# Editing a minibinder for a CopZ zinc binding domain-containing protein

The target is a CopZ zinc binding domain-containing protein from Desulfosarcina.

Target sequence: MTPGAFSTAHVDPSFKTCSNCGKHWGRLKDFIQDPGIELTGYMPTFDDLSTGLFLFNHRCGTTLACQVALFEHLYDGPVYRTRKKGTTECPGFCQNQTDFTPCPTECNCAFVRDILLMLKHWPKFEPPETPTAGASPDSGDNQ

Starting binder: SKEEKFVKEILKPFEDRLGKEDRKKVEEWAYKAMKKDKKFKKLLKKFKGSNVEKLVNNVLYPIRQ

All structures and binding effects here are computed predictions, not experimental measurements.

## The region around target Thr63

What happens when R17K, D22E and D37E are made together? Affinity is expected to fall sharply against the reference, the best design so far and initially the starting binder. In the reference, binder Arg17 hydrogen-bonds to target Asn57, Thr62 and Thr63, binder Asp22 forms a salt bridge with target Lys16, and binder Asp37 grazes target Asp47. The variant has no reliable pose. Every charge is preserved, so side-chain geometry probably matters, though no single edit can be blamed.

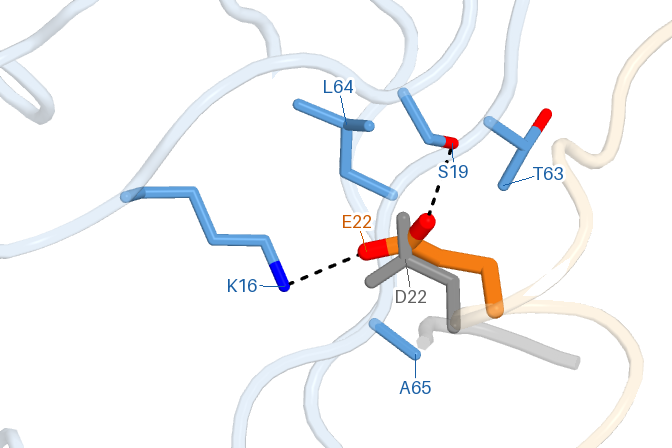
D22E near target Lys16, Leu64 and Ala65, with the old side chain gray, the new one orange and target residues blue. Here and below, any dashes link polar atoms that lie close in one sampled model; the discussion ignores those that don't recur across predictions.

How does L18I fare? This edit is predicted to weaken binding greatly. Binder Leu18, in a loop, rests against target Thr63, while the isoleucine variant cannot be placed with confidence. Isoleucine branches closer to the backbone, which may disturb this packing or the loop's shape.

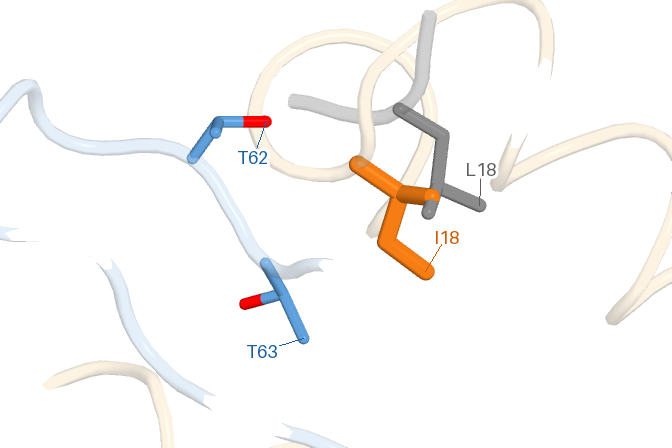
L18I beside target Thr62 and Thr63.

## Helix 2 and the target's strands

What does W29Y do to the reference? It is expected to reduce affinity sharply. Trp29, on the binder's helix 2, packs against target Met43, Pro44 and Leu53, and hydrogen-bonds to Thr45 and the backbone of Met43 and Pro44. With tyrosine, no dependable pose emerges. In these surroundings, a smaller ring with a differently placed donor may be unable to reproduce tryptophan's fit.

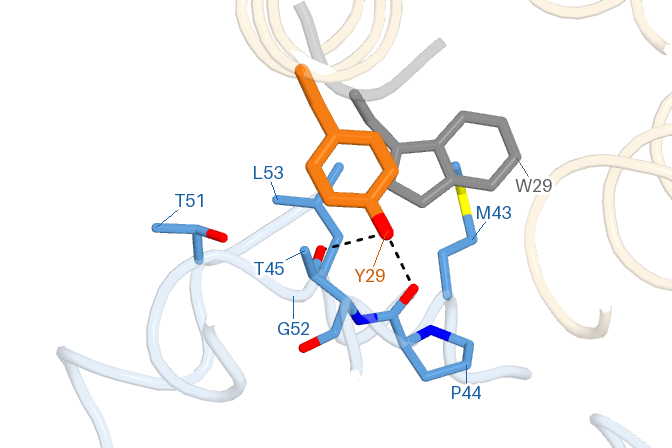
W29Y with target Met43, Pro44, Thr45 and Leu53.

And W29F? Binding is predicted to weaken, though less than with tyrosine. Phenylalanine covers less surface than binder Trp29 and has no side-chain hydrogen-bond donor. Its pose is also uncertain, so the contacts cannot explain the milder loss.

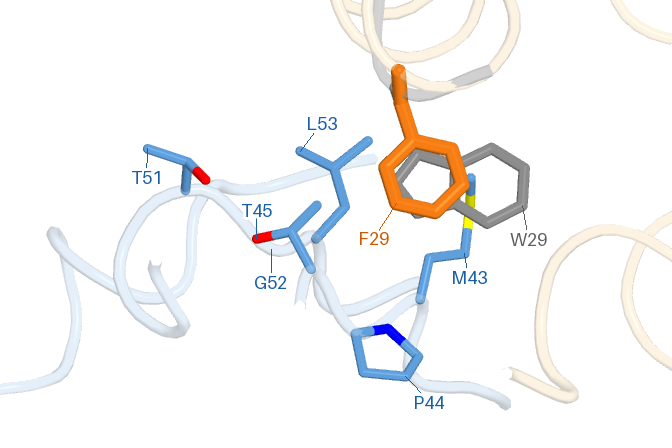
W29F among target Met43, Pro44, Thr45 and Leu53.

What follows from D22P? A large reduction in affinity is expected. Besides pairing with target Lys16, binder Asp22 touches target Leu64 and hydrogen-bonds to the backbone of Ala65. Proline lacks the carboxylate and may also distort helix 2, either of which could explain why the variant has no convincing pose.

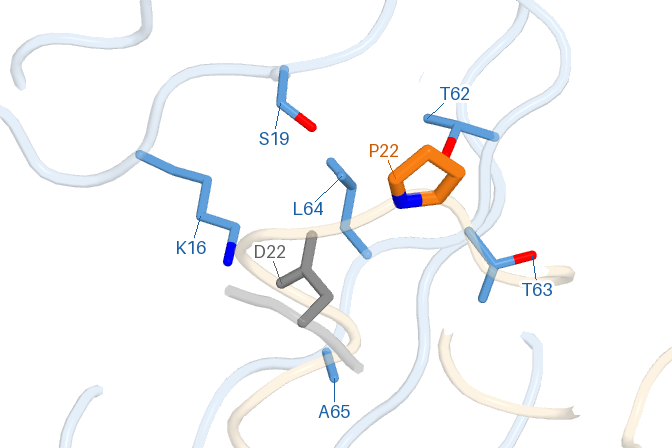
D22P near target Lys16, Leu64 and Ala65, with the variant laid onto the earlier design's pose.

How does the binder respond to W29I? The edit is predicted to weaken binding severely, and the pose is unresolved. A short, branched side chain probably cannot span target Met43, Pro44 and Leu53 as binder Trp29 does. Hydrophobicity alone seems insufficient here.

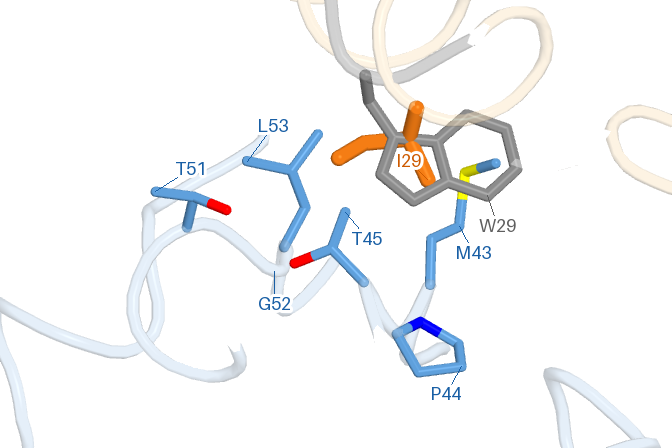
W29I facing target Met43, Pro44 and Leu53.

What about R17G, W29M and I63N together? Affinity is expected to drop steeply, with no trustworthy pose. The trial strips the binder of Arg17's hydrogen-bonding side chain and Trp29's ring, while its Ile63 has no lasting target contact to lose. The first two edits are the likelier causes, but their effects cannot be separated.

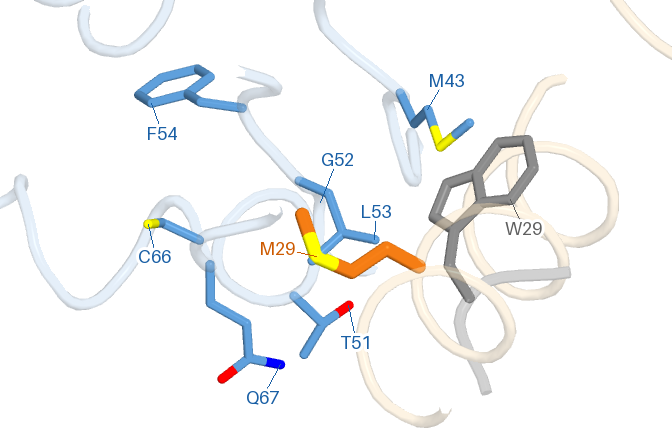
W29M near target Met43, Gly52 and Leu53, with the variant laid onto the earlier design's pose.

What does D22E do alone? It is predicted to weaken binding, again leaving the pose uncertain. Glutamate's extra methylene may misplace the carboxylate between target Lys16 and the Ala65 backbone. The loss is smaller than in the first trial, suggesting that R17K, D37E or both add to the damage there.

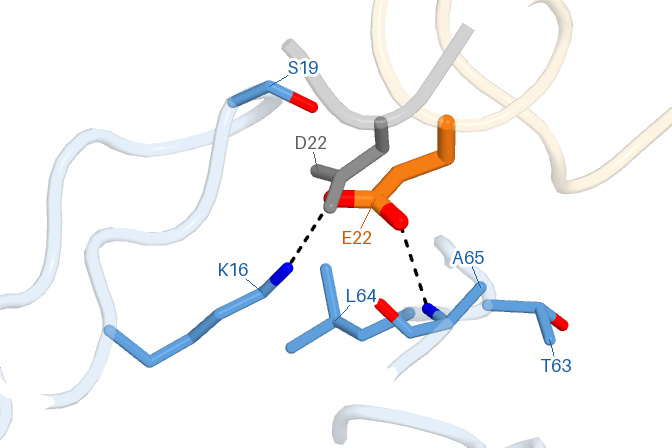
D22E beside target Lys16, Leu64 and Ala65.

## The surfaces around target Leu53 and Phe46

What comes of combining K25Q, Y61N and R64K? Predicted affinity is essentially unchanged, although the pose shifts, and the reference stays. Binder Lys25 lies against target Ala65, close to the like charge of target Lys16. Glutamine removes that charge, keeps the packing and hydrogen-bonds to the Ala65 backbone. Binder residue 61 brushes target Phe46 before and after, now also Lys85, and residue 64 makes no steady contact either way. Gains and losses could be cancelling.

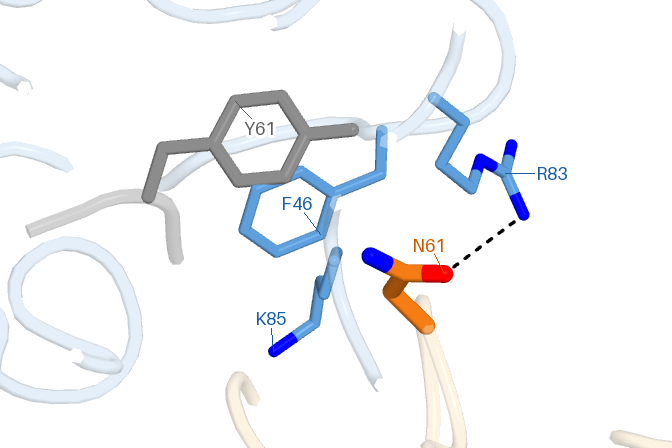
Y61N near target Phe46, Arg83 and Lys85, with the old binder laid onto the new pose.

How does K25I compare with the reference? It is expected to enhance affinity, and the variant becomes the reference. Binder Ile25 drops the charge near target Lys16 and packs against target Leu53 as well as Ala65. As the pose shifts, binder Val26 also reaches target Leu53, and binder Asp37 hydrogen-bonds to the target's Phe46 backbone. Binder Trp29 settles against target Thr45, giving up its Pro44 packing and its bonds to the Met43 and Pro44 backbone. Since the glutamine trial also removes the charge, added nonpolar packing is the more plausible source of the gain.

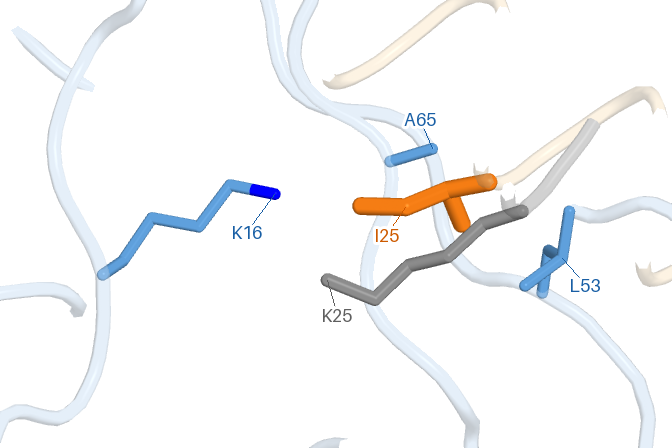
K25I with target Lys16, Leu53 and Ala65.

What happens with F14Y, W29Y and V59S together? The combination is predicted to strengthen binding, and all three edits are carried forward. Binder Tyr14 keeps phenylalanine's contacts with target Met43 and Leu55. Binder Tyr29 retains packing on target Met43, Thr45 and Leu53, adds Pro44 and Gly52, and trades tryptophan's hydrogen bond to the Thr51 backbone for one to the Pro44 backbone. Binder Ser59 touches target Pro44 in addition to Phe46, and binder Asp37 now packs against target Asp47.

No single edit can take the credit. Still, W29Y alone is strongly unfavorable in the starting design, so its effect apparently depends on context, perhaps the pose adopted with Ile25 or the accompanying edits.

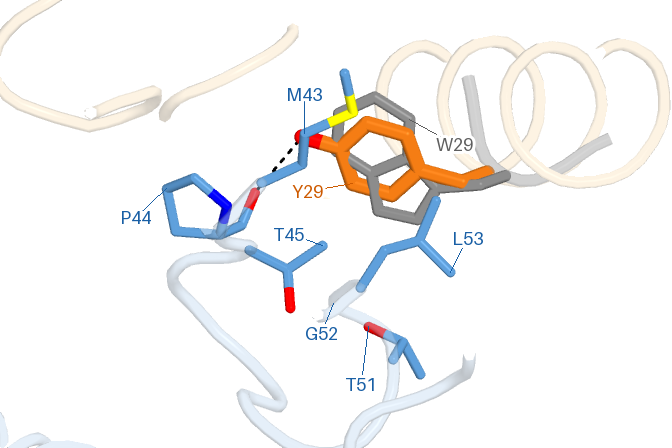
W29Y surrounded by target Met43, Pro44, Thr45, Gly52 and Leu53.

## Helix 4 and the loop beyond it

What is the effect of E53R? Affinity is expected to rise, and this design takes over as the reference. Neither glutamate nor arginine at this position in the binder's helix 4 steadily touches the target, so contacts do not explain the gain. Reversing the charge might act through long-range electrostatics or the binder's own fold.

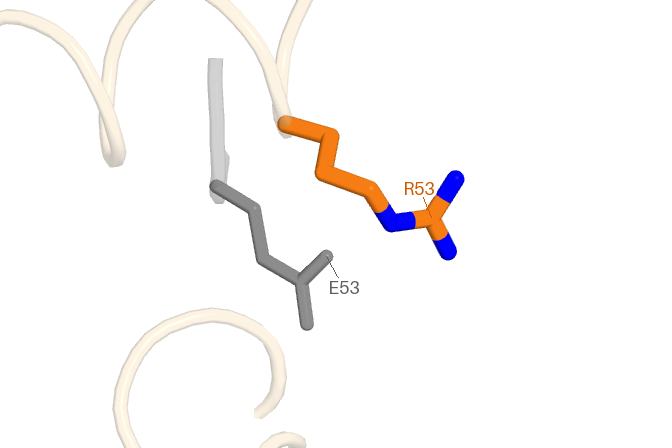
E53R, with no target residue close enough to be drawn.

And Y61Q? This edit is predicted to weaken binding. Binder Tyr61 only skims target Tyr42 and Pro44, whereas glutamine makes no lasting contact and the pose moves. Such light contacts explain little, and the earlier trial containing Y61N shows no net loss, so any benefit of the ring may depend on its setting.

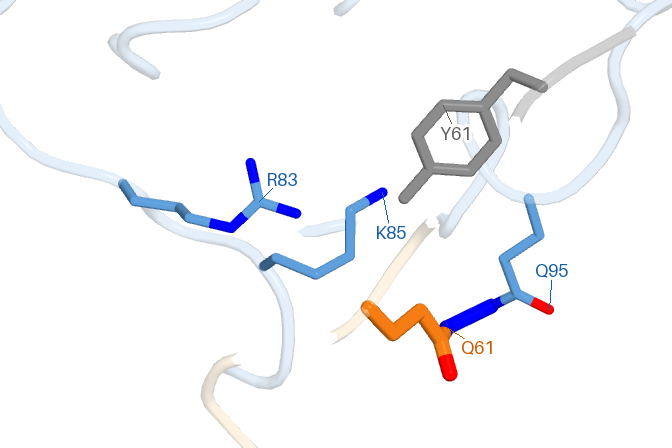
Y61Q near target Arg83, Lys85 and Gln95, with the old binder laid onto the new pose.

## The target's Met43 patch and the binder's tail

What does I10L change? It is expected to reduce affinity. Ile10, in the binder's helix 1, packs against target Met43, which leucine barely reaches. The pose shifts and binder Tyr61 meets target Gln97, apparently without making up the loss. Isoleucine's branching probably suits this spot better.

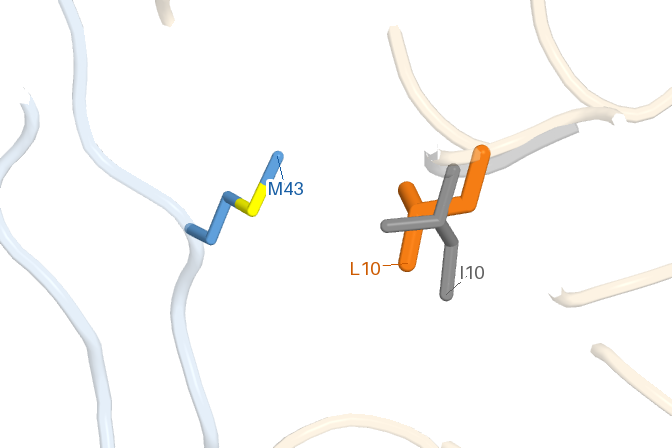
I10L next to target Met43.

How does Y29L fare? Binding is predicted to become much weaker. Binder Leu29 keeps contact with target Thr45, Gly52 and Leu53 but loses Met43 and Pro44, including the hydrogen bond. In the shifted pose, binder Arg17 loses its bond to the target's Thr62 backbone, and binder Asp37 its bonds to the Phe46 and Asp47 backbone. The ring seems to hold the wider interface in position.

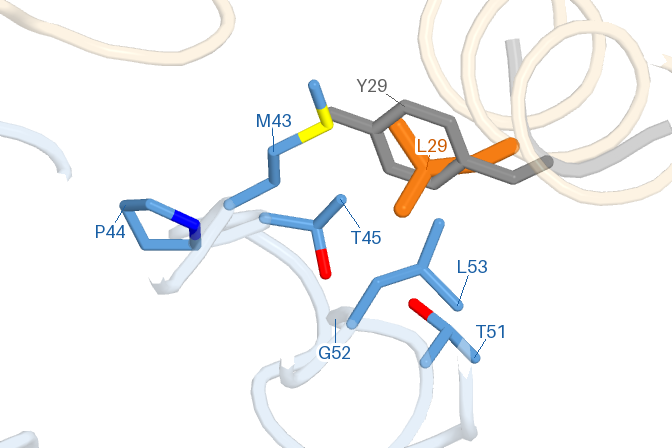
Y29L with target Met43, Pro44, Thr45, Gly52 and Leu53.

What about Y14V? Little change in affinity is expected, and the reference is kept. Binder Tyr14 lies against target Met43, Leu55 and Thr63, while valine just grazes the first two. Binder Ile10 also loses its packing on target Met43, and binder Arg17 its bonds to target Asn57 and the Thr62 backbone. The contacts do not explain why these losses cost so little.

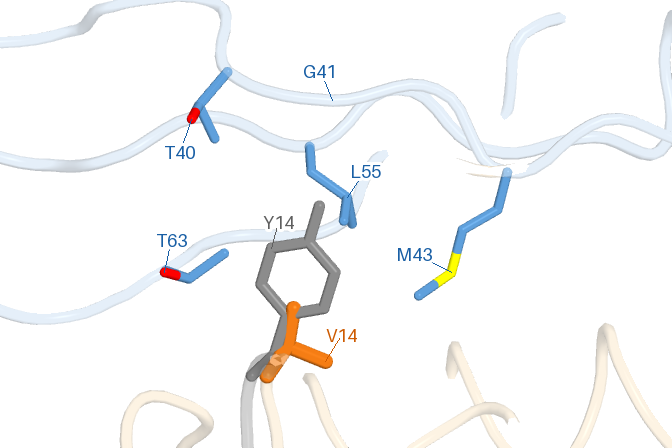
Y14V near target Met43, Leu55 and Thr63.

What does Q65D do? Predicted binding stays about the same, so the edit is not kept. The binder's terminal Gln65 has no steady target contact, and aspartate merely brushes target Gln97, probably too lightly to matter.

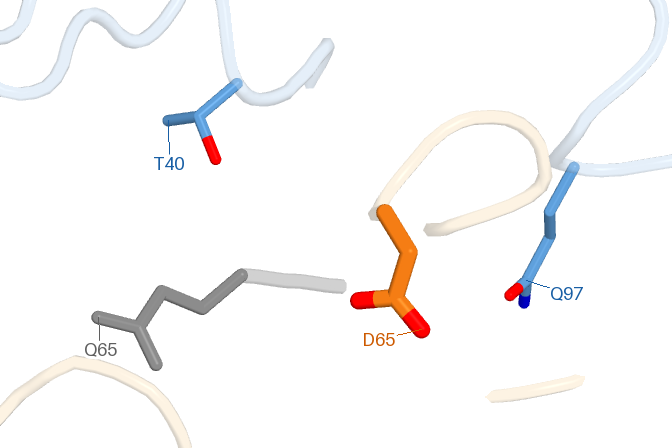
Q65D near target Thr40 and Gln97, with the old binder laid onto the new pose.

## The whole interface

The best design carries F14Y, K25I, W29Y, E53R and V59S. It has a confidently modelled interface and is predicted to bind far more strongly than the starting binder.

Final binder: SKEEKFVKEILKPYEDRLGKEDRKIVEEYAYKAMKKDKKFKKLLKKFKGSNVRKLVNNSLYPIRQ

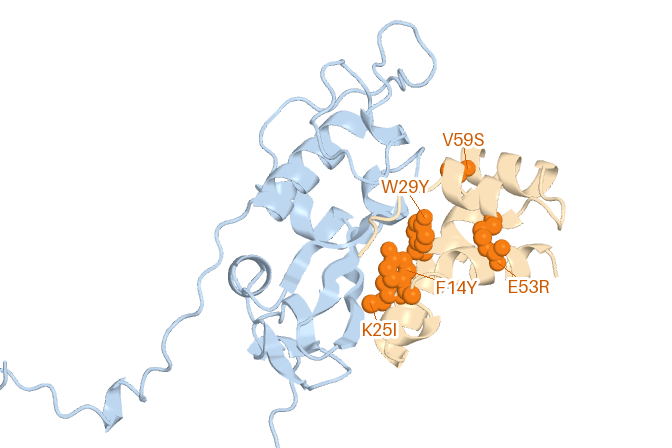
The final complex, with the target pale blue, the binder pale orange and side chains that differ from the start as orange spheres.

The predictions favor nonpolar coverage of target Met43, Leu53 and Ala65, supplied by binder Ile10, Ile25, Val26 and a hydrogen-bonding aromatic ring at position 29. That ring is tryptophan in the starting design and tyrosine in the final setting. Alongside this patch, they favor binder Leu18 against target Thr63 and the short carboxylate of binder Asp22 between target Lys16 and Ala65. Binder Arg17, bonded to target Asn57, Thr62 and Thr63, also looks worth keeping, although it is never edited alone.

Toward the edge, binder residues 37 to 40 meet target Phe46 and Asp47. Binder Arg53 and Tyr61 are preferred for less evident reasons, while positions 14 and 65 tolerate the changes tried. The predictions argue against aliphatic residues or phenylalanine at binder position 29, lysine at 25, glutamate or proline at 22, and exchanging leucine and isoleucine at 10 or 18.